# Nanobody mutants against a bacterial DUF86 protein

A helical surface where acidic and basic side chains sit side by side is an awkward thing to bind. A partner has to meet each charge at the right distance, pay for the water it displaces, and still cover the nonpolar patches in between. That is the problem at this site on a bacterial DUF86 domain-containing protein, and the binder here is a nanobody (VHH). All structures and outcomes below are computed, and no affinity has been measured.

Target sequence: MKKDRDYIMFLEDIFESAKNIEEYTRGFSEIKFCSNEQVNDAVMRRFEIIGEATKHIPVKIKRKYPKIAWKKMAGMRNVLIHEYFGVNKDKLWKTIKEDVPDLKNKVAKILKEIDKGNKAKKLI

Starting nanobody: QVQLQESGGGLVQAGGSLRLSCAVSGITLSIAIMYWYRQAPGKQRELVAIIRRDGSAGYADSAKGRFTISRDNTKNTVYLQMDNLKPEDTAVYYCNALVGNRDYWGQGTQVTVSS

Backbone model:
Amino acid sequence: MKKDRDYIMFLEDIFESAKNIEEYTRGFSEIKFCSNEQVNDAVMRRFEIIGEATKHIPVKIKRKYPKIAWKKMAGMRNVLIHEYFGVNKDKLWKTIKEDVPDLKNKVAKILKEIDKGNKAKKLI
Amino acid sequence: QVQLQESGGGLVQAGGSLRLSCAVSGITLSIAIMYWYRQAPGKQRELVAIIRRDGSAGYADSAKGRFTISRDNTKNTVYLQMDNLKPEDTAVYYCNALVGNRDYWGQGTQVTVSS
């Protein structure tokens, strides 16, 4: 029986970060989000995690799940710095509302498939 | 237990320099994204600099060109070199480590820049 793989931890980081972004922004309007520095910081830190974790996902896995925008996810840490340093927060808000829920659901599906095959403990 | 200890703060005249250190224990520095934040009295904590696991760095506009973040994985320590200091740089400076979805914060070190 195969042991846990390093990339599973990174998938769990992506899922948890996406879930946290949804939690932090629940009930927010775009205007409220853009004016709340604490929530902005919390969300941007989660995008850093997603970007870093995505870089550690093997190409074989990325190829198996091509509907996930892996290149976009890997670049999210650069979005964090741009958003702090004068990039329009409108782009960040659209990513939260349009891309994050889809990412969360797709990664949750992958983790479920892996768990059935591995009898691995659930972390989420 | 993960611990972060900042040092190197103090009183300095405007135009001067300070080097802050953040000694990390309980984790290897190479697995963390490291940040420097600061908080002036009566203000929200704000990002100053980030250094990522691959060594790439980013800076807030207020720090760009004057501050340099660096890391020494053999000493498990992160640094913030602060040059050409201004009175508006007066704040408590905090080190932060982000490991997966876990945040670890230091206690902070006071930096005071006199005019």

Numbering runs sequentially along each chain and follows no antibody scheme.

In the starting model, the binder's CDR3 lies against target D13, E16, S17, R45, R46 and I49. CDR1 meets target E48 and E52, while CDR2 meets E48, R77 and I81. Framework residues reach target D41, R45, Y84 and F85. Each mutant is made from the running best, which at first is the starting nanobody.

## 1. R52Y

Per the model, R52Y probably lowers affinity for the target. The binder's R52, in CDR2, forms a salt bridge with target E48 and rests against I81 and R77, despite sharing the latter's charge. With tyrosine, the complex cannot be modelled reliably. Losing the salt bridge likely costs more than relieving the repulsion saves, so R52 stays.

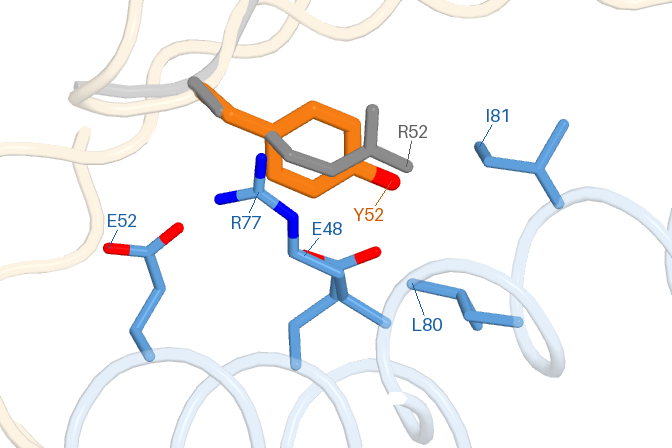
R52Y laid onto the earlier pose near target E48, E52, R77 and I81, with the old side chain gray, the new one orange and target residues blue. Here and below, any dashes link polar atoms that lie close in one sampled model; the text counts only contacts that most of the models share.

## 2. G100E

If G100E is engineered into this binder, the target is predicted to find it a looser partner. G100 in CDR3 only grazes target D13 and I49, and the glutamate mutant has no dependable binding geometry. The spot may lack room for a long side chain, and an acid beside D13 could add repulsion. Glycine is kept.

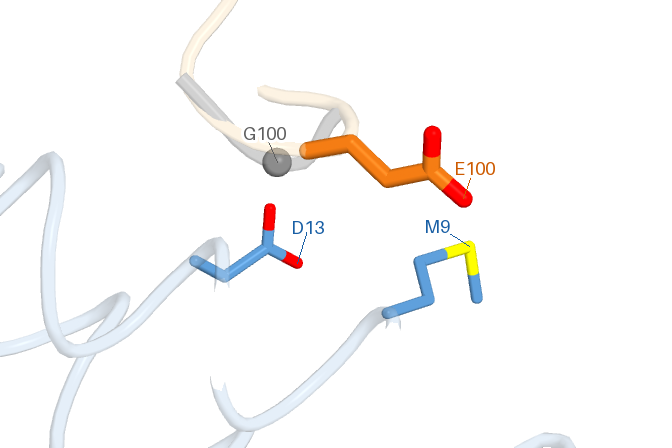
G100E superimposed on the earlier pose, with target M9 and D13.

## 3. N101D

N101D vs. the running best: weaker, by prediction. The binder's N101, in CDR3, hydrogen bonds to target S17 and the backbone of D13, and lies against E16. The mutant's placement is uncertain. Aspartate keeps the shape but lacks a side-chain donor, and its short reach may hold the new charge too near the target's acids. The change is dropped.

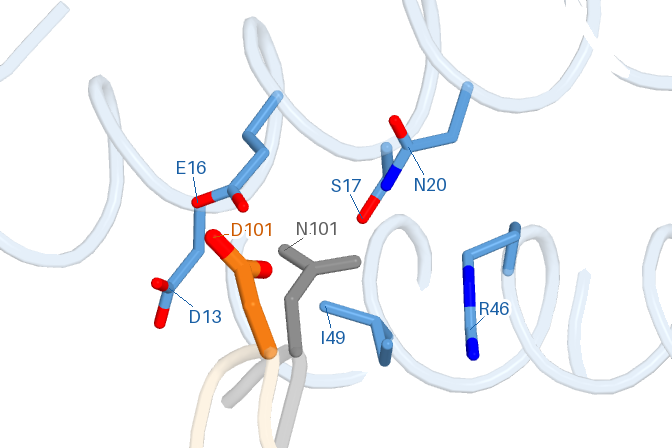
N101D placed on the earlier pose among target D13, E16, S17 and R46.

## 4. Y59H

Think of Y59H as a neutral change for predicted binding. Either ring at this CDR2 position only brushes target F85, which suggests that the site asks little of it. Nearby, binder R52 gains packing against target E48 and binder R53 against target E52, with no net benefit. Y59 remains.

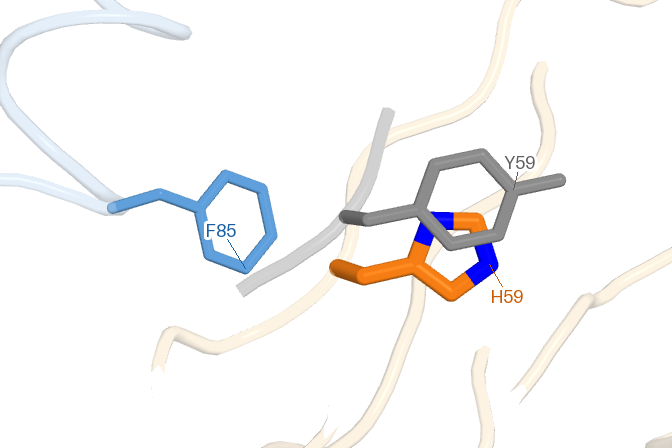
Y59H beside target F85.

## 5. D54M

Variant D54M gives a predicted loss of affinity. The binder's D54, in CDR2, forms a salt bridge with target R77. Methionine cannot supply that pairing, and the mutant settles into no trustworthy pose. An acid seems to suit this basic patch better than a nonpolar chain does, and D54 is retained.

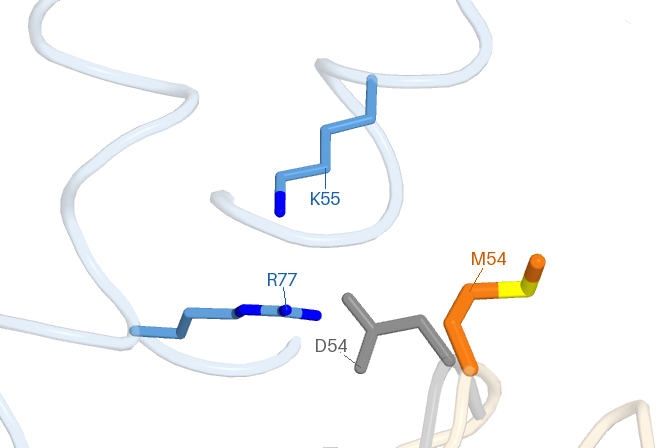
D54M overlaid on the earlier pose, with target K55 and R77.

## 6. N101Q

In comparison to the running best, the binder carrying N101Q shows a computed gain in affinity. Glutamine keeps asparagine's hydrogen bonds to target S17 and the D13 backbone, along with the packing against E16. Over in CDR2, binder R53 picks up a hydrogen bond to target H56. The unchanged local contacts do not explain the gain, though an extra methylene may let the amide reach its partners more comfortably. N101Q becomes the running best.

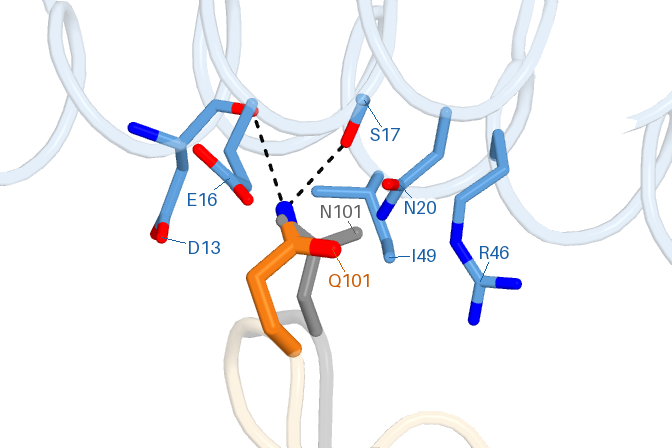
N101Q with target D13, E16, S17, N20 and R46.

## 7. L98F

Per the model, L98F probably lowers affinity sharply. The binder's L98, in CDR3, sits against target I49, a nonpolar contact amid charged residues. Phenylalanine is also hydrophobic, yet the mutant yields no credible complex. Its larger, rigid ring may not fit the space that leucine fills. The change is discarded.

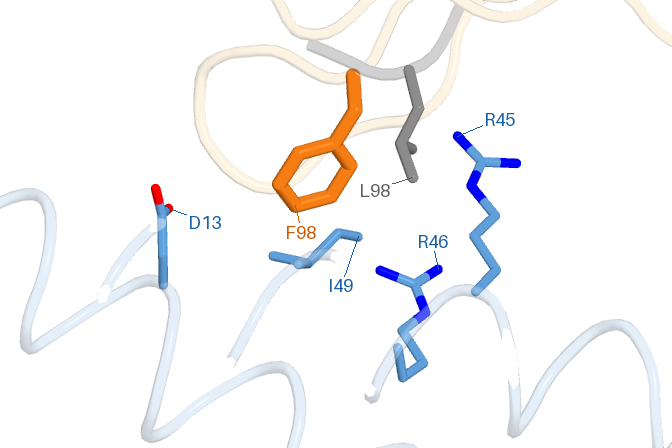
L98F near target D13, R45, R46 and I49.

## 8. L98V

If L98V is engineered into this binder, the target is expected to find it a much looser partner. Again the model cannot place the nanobody with confidence. Valine is shorter, branches closer to the backbone and may fall short of target I49. With larger and smaller replacements both faring badly, the position appears to select for shape as well as hydrophobicity. L98 stays.

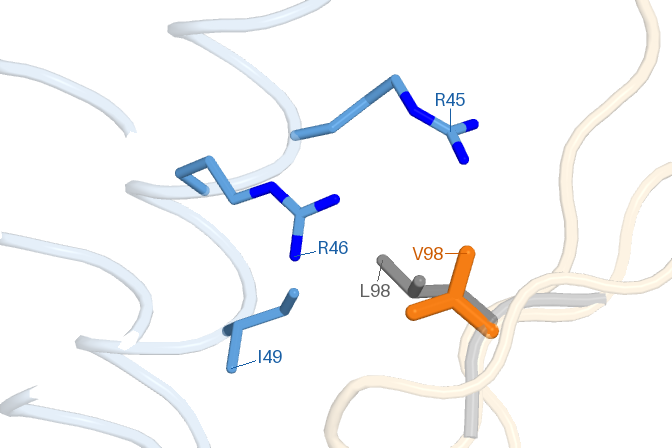
L98V near target R45, R46 and I49.

## 9. S56R

S56R vs. the running best: far weaker in the prediction. The binder's S56, in CDR2, hydrogen bonds to target R77. Arginine swaps that small hydroxyl for a long cation close to target R77 and K55, and no reliable pose emerges. Repulsion and crowding are both plausible causes. Serine is kept.

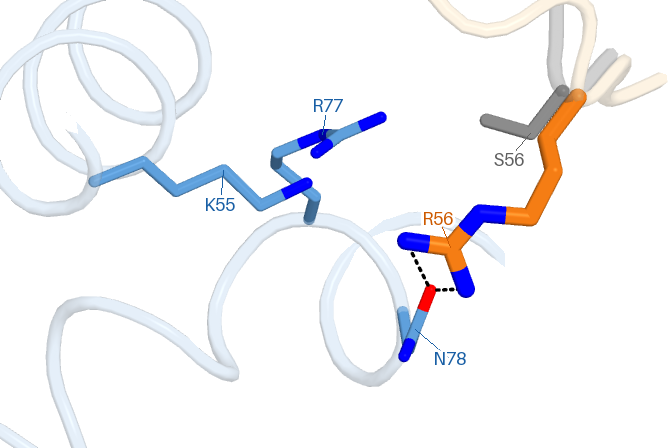
S56R with target K55, R77 and N78.

## 10. R53S

Think of R53S as a predicted upgrade to binding. At this CDR2 position, arginine hydrogen bonds to target H56, whereas serine bonds to target E52. The neighboring binder R52 loses its packing against target I81. A short hydroxyl may hold the loop to the acid with less loss of flexibility than a long arginine incurs. R53S joins N101Q in the running best.

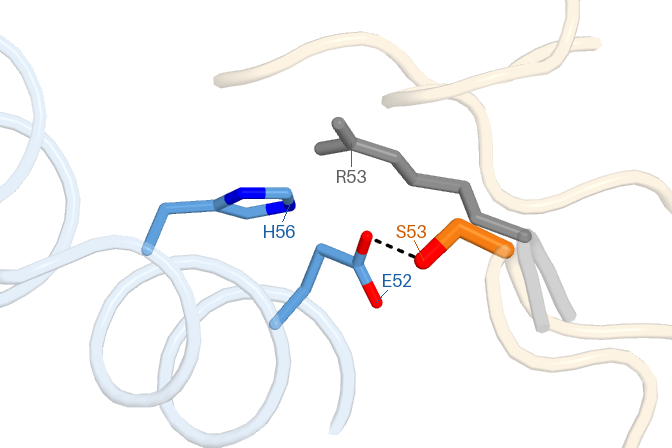
R53S with target E52 and H56.

## 11. R52G

Variant R52G gives a large predicted loss of affinity. The binder's arginine pairs with target E48 and lies along both E48 and R77, while glycine makes only glancing contact with target E52 and R77.

The nanobody shifts. Binder Y35 and S56 gain hydrogen bonds to target E48 and R77 respectively, and binder I50 meets target I81, but framework Y37 loses its hydrogen bond and packing with target D41. Together with R52Y, this suggests that the salt bridge helps set the whole binding orientation. R52 is retained.

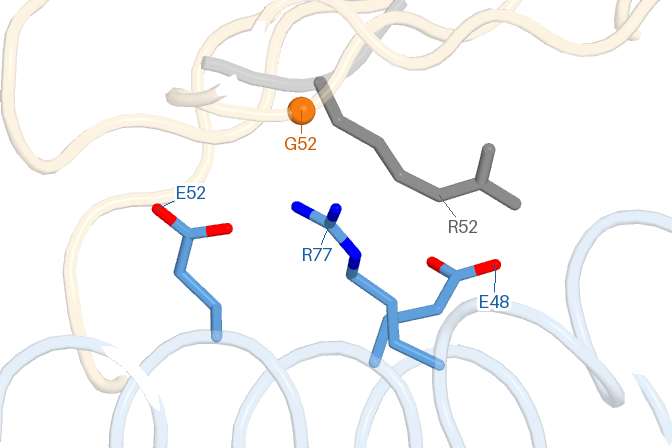
R52G with target E48, E52 and R77.

## 12. G100S

In comparison to the running best, the binder carrying G100S shows essentially no change in modelled affinity. Serine turns glycine's faint contact with target D13 into a hydrogen bond. A small side chain appears to fit, but the bond may only repay the cost of displacing water. The running best keeps G100.

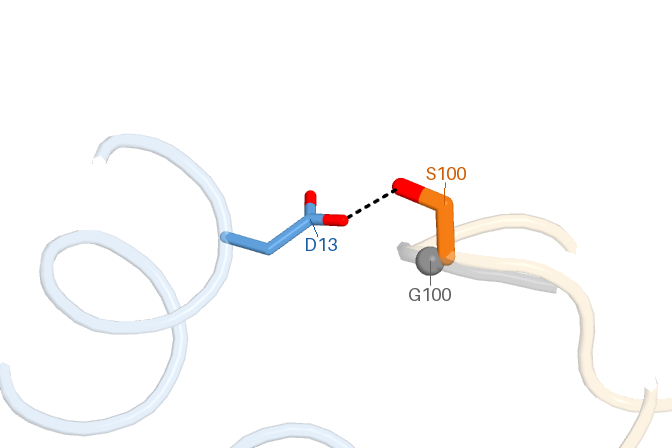
G100S beside target D13.

## 13. D103I

Per the model, D103I probably weakens binding severely. The binder's D103, in CDR3, forms a salt bridge with target R45, and with isoleucine the docking becomes uncertain. A hydrocarbon side chain would leave the target's R45 and adjacent R46 without this countercharge, a likely reason for the loss. D103 stays.

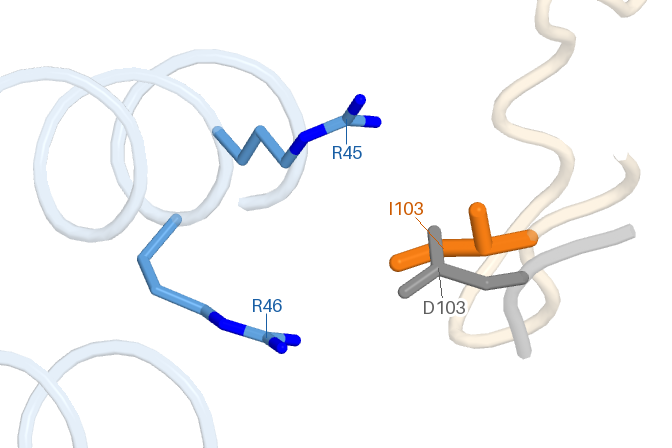
D103I with target R45 and R46.

## 14. N96Y

If N96Y is engineered into this binder, the target should, by the model, find it a looser partner. The binder's N96, at the base of CDR3, hydrogen bonds to target R45. Tyrosine packs against that arginine instead, and binder D103 loses its salt bridge to it. The ring seems to disturb a polar network that is worth more than the new packing. The change is set aside.

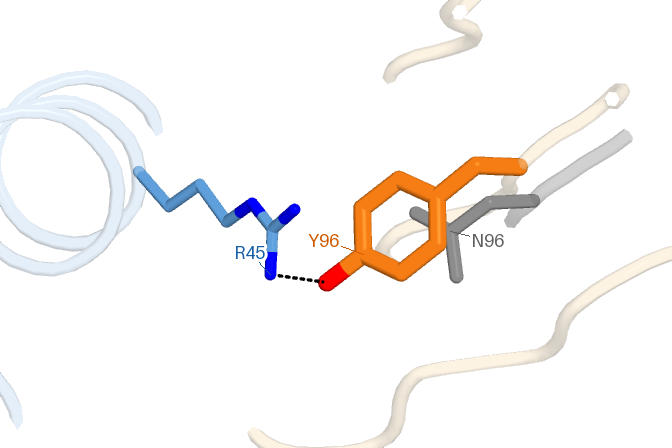
N96Y against target R45.

## 15. G58N

G58N vs. the running best: stronger, as computed. The binder's G58, in CDR2, makes no lasting contact with the target, whereas asparagine lies against target I81. No new hydrogen bond appears, so the benefit probably comes from filling a gap with a modest side chain, perhaps also from stiffening the backbone. G58N is carried forward with R53S + N101Q.

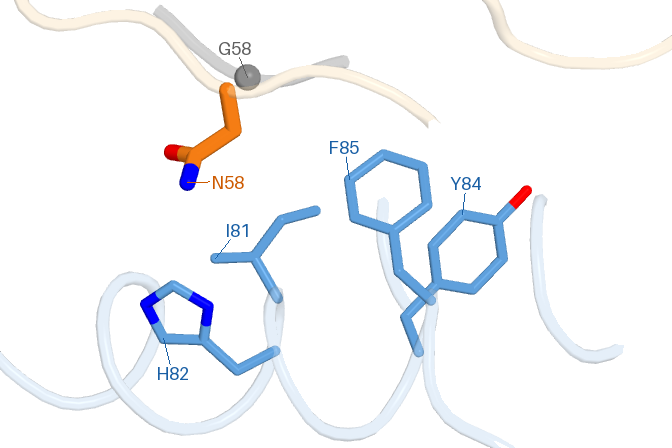
G58N near target I81, H82, Y84 and F85.

## 16. I50R

Think of I50R as a major downgrade to predicted binding. The binder's I50, in CDR2, packs against target E48. Arginine forms a salt bridge with that acid, but framework A60 loses contact with target F85. Since binder R52 already pairs with E48, another cation may add little while its length disturbs the packing nearby. I50 is kept.

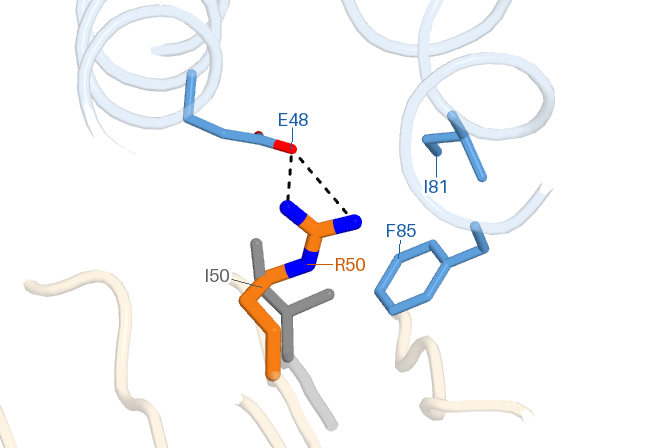
I50R with target E48, I81 and F85.

## 17. G55S

Variant G55S gives predicted parity in affinity. Neither glycine nor serine at this CDR2 position keeps a contact with the target. The loop seems to tolerate the hydroxyl without having a use for it, and the running best is unchanged.

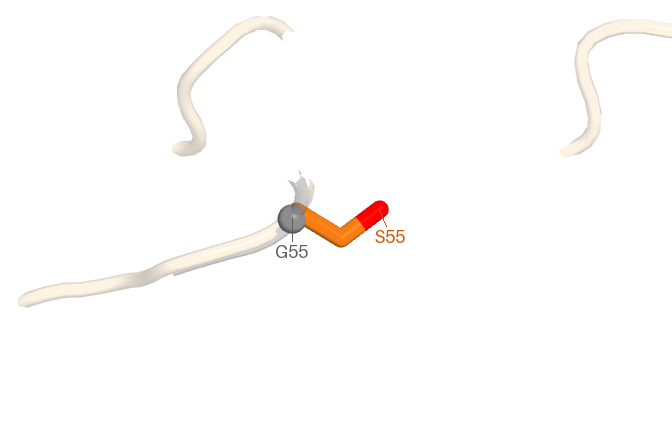
G55S, with no target residue close enough to be drawn.

## 18. G100I

In comparison to the running best, the binder carrying G100I shows a steep loss of predicted affinity. Isoleucine presses against target D13, which glycine only skims, and binder I33 in CDR1 loses its packing against target E52. Covering an acid with hydrocarbon is costly, and the bulk may push the loops out of place. Alongside the glutamate and serine mutants, this points to a size limit here. G100 stays.

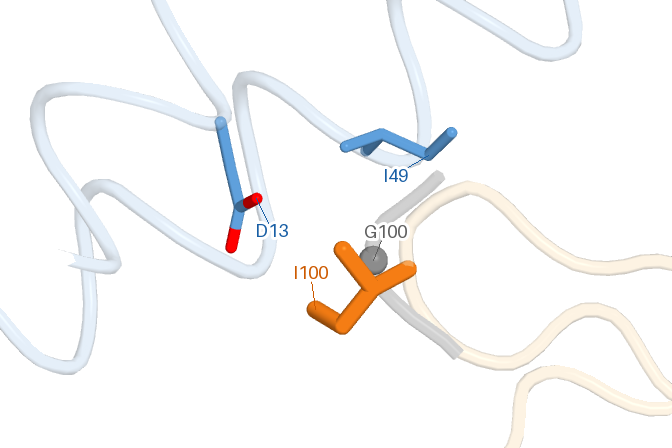
G100I with target D13 and I49.

## 19. Q101E

Per the model, Q101E probably leaves affinity about where it is. In the running best, binder Q101 hydrogen bonds to target S17, R46 and the D13 backbone. Glutamate loses the backbone bond but keeps the S17 bond and the packing against E16. It also adds a hydrogen bond to target N20 and forms a salt bridge with R46.

These exchanges appear to cancel. Given the poorer result with aspartate, an acid may be tolerable only when long enough to pair with R46. Q101 is retained.

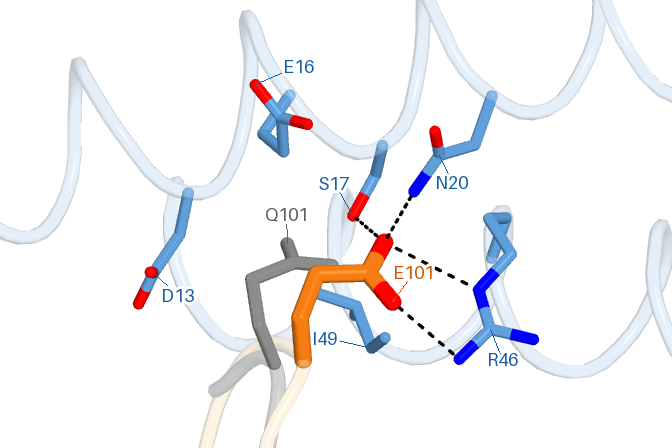
Q101E among target D13, E16, S17, N20 and R46.

## The best design and what the target favors

The best design is R53S + G58N + N101Q. It is predicted to bind far better than the starting nanobody, and its interface is modelled with confidence.

Final sequence: QVQLQESGGGLVQAGGSLRLSCAVSGITLSIAIMYWYRQAPGKQRELVAIIRSDGSANYADSAKGRFTISRDNTKNTVYLQMDNLKPEDTAVYYCNALVGQRDYWGQGTQVTVSS

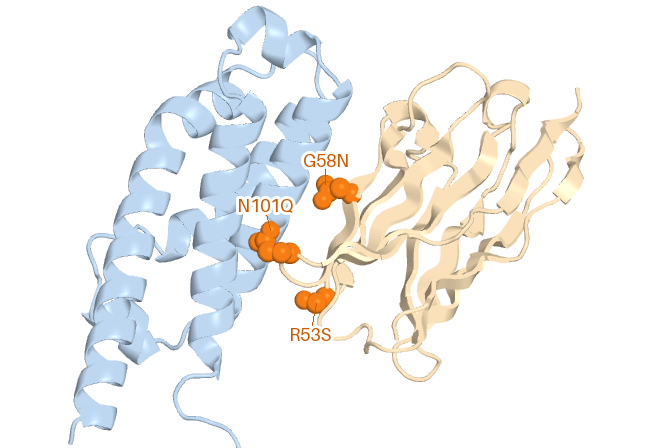
The whole final complex, with the target pale blue, the binder pale orange and the side chains that differ from the start as orange spheres.

In CDR3, the predictions favor an acid at 103 and a small amide at 96, both directed at target R45. Leucine suits 98, where it lies against target R45 and I49. Position 101 does best with the reach of glutamine or glutamate toward target S17 and R46, and position 100 with glycine or serine.

In CDR2, they favor arginine at 52 to pair with target E48, with isoleucine at 50 packed against the same acid. Serine at 53 bonds to target E52, and asparagine at 58 covers target I81. Position 54 favors an acid, which pairs with target R77 at the start and K55 in the final model. Positions 55 and 59 are indifferent to the changes tried.

Other binder contacts are present in the model but untested. I33 meets target E48 and E52, Y35 meets R45, Y37 bonds to D41 and R45, Q44 touches Q38, and L47 and A60 rest on F85.

The predictions argue against removing the binder's charges at 52, 54 or 103, adding arginine at 50 or 56, resizing L98, putting a short acid at 101, or adding bulk at 96 or 100. They favor keeping the existing charge pairs and refining the fit around them with neutral polar side chains of the right length.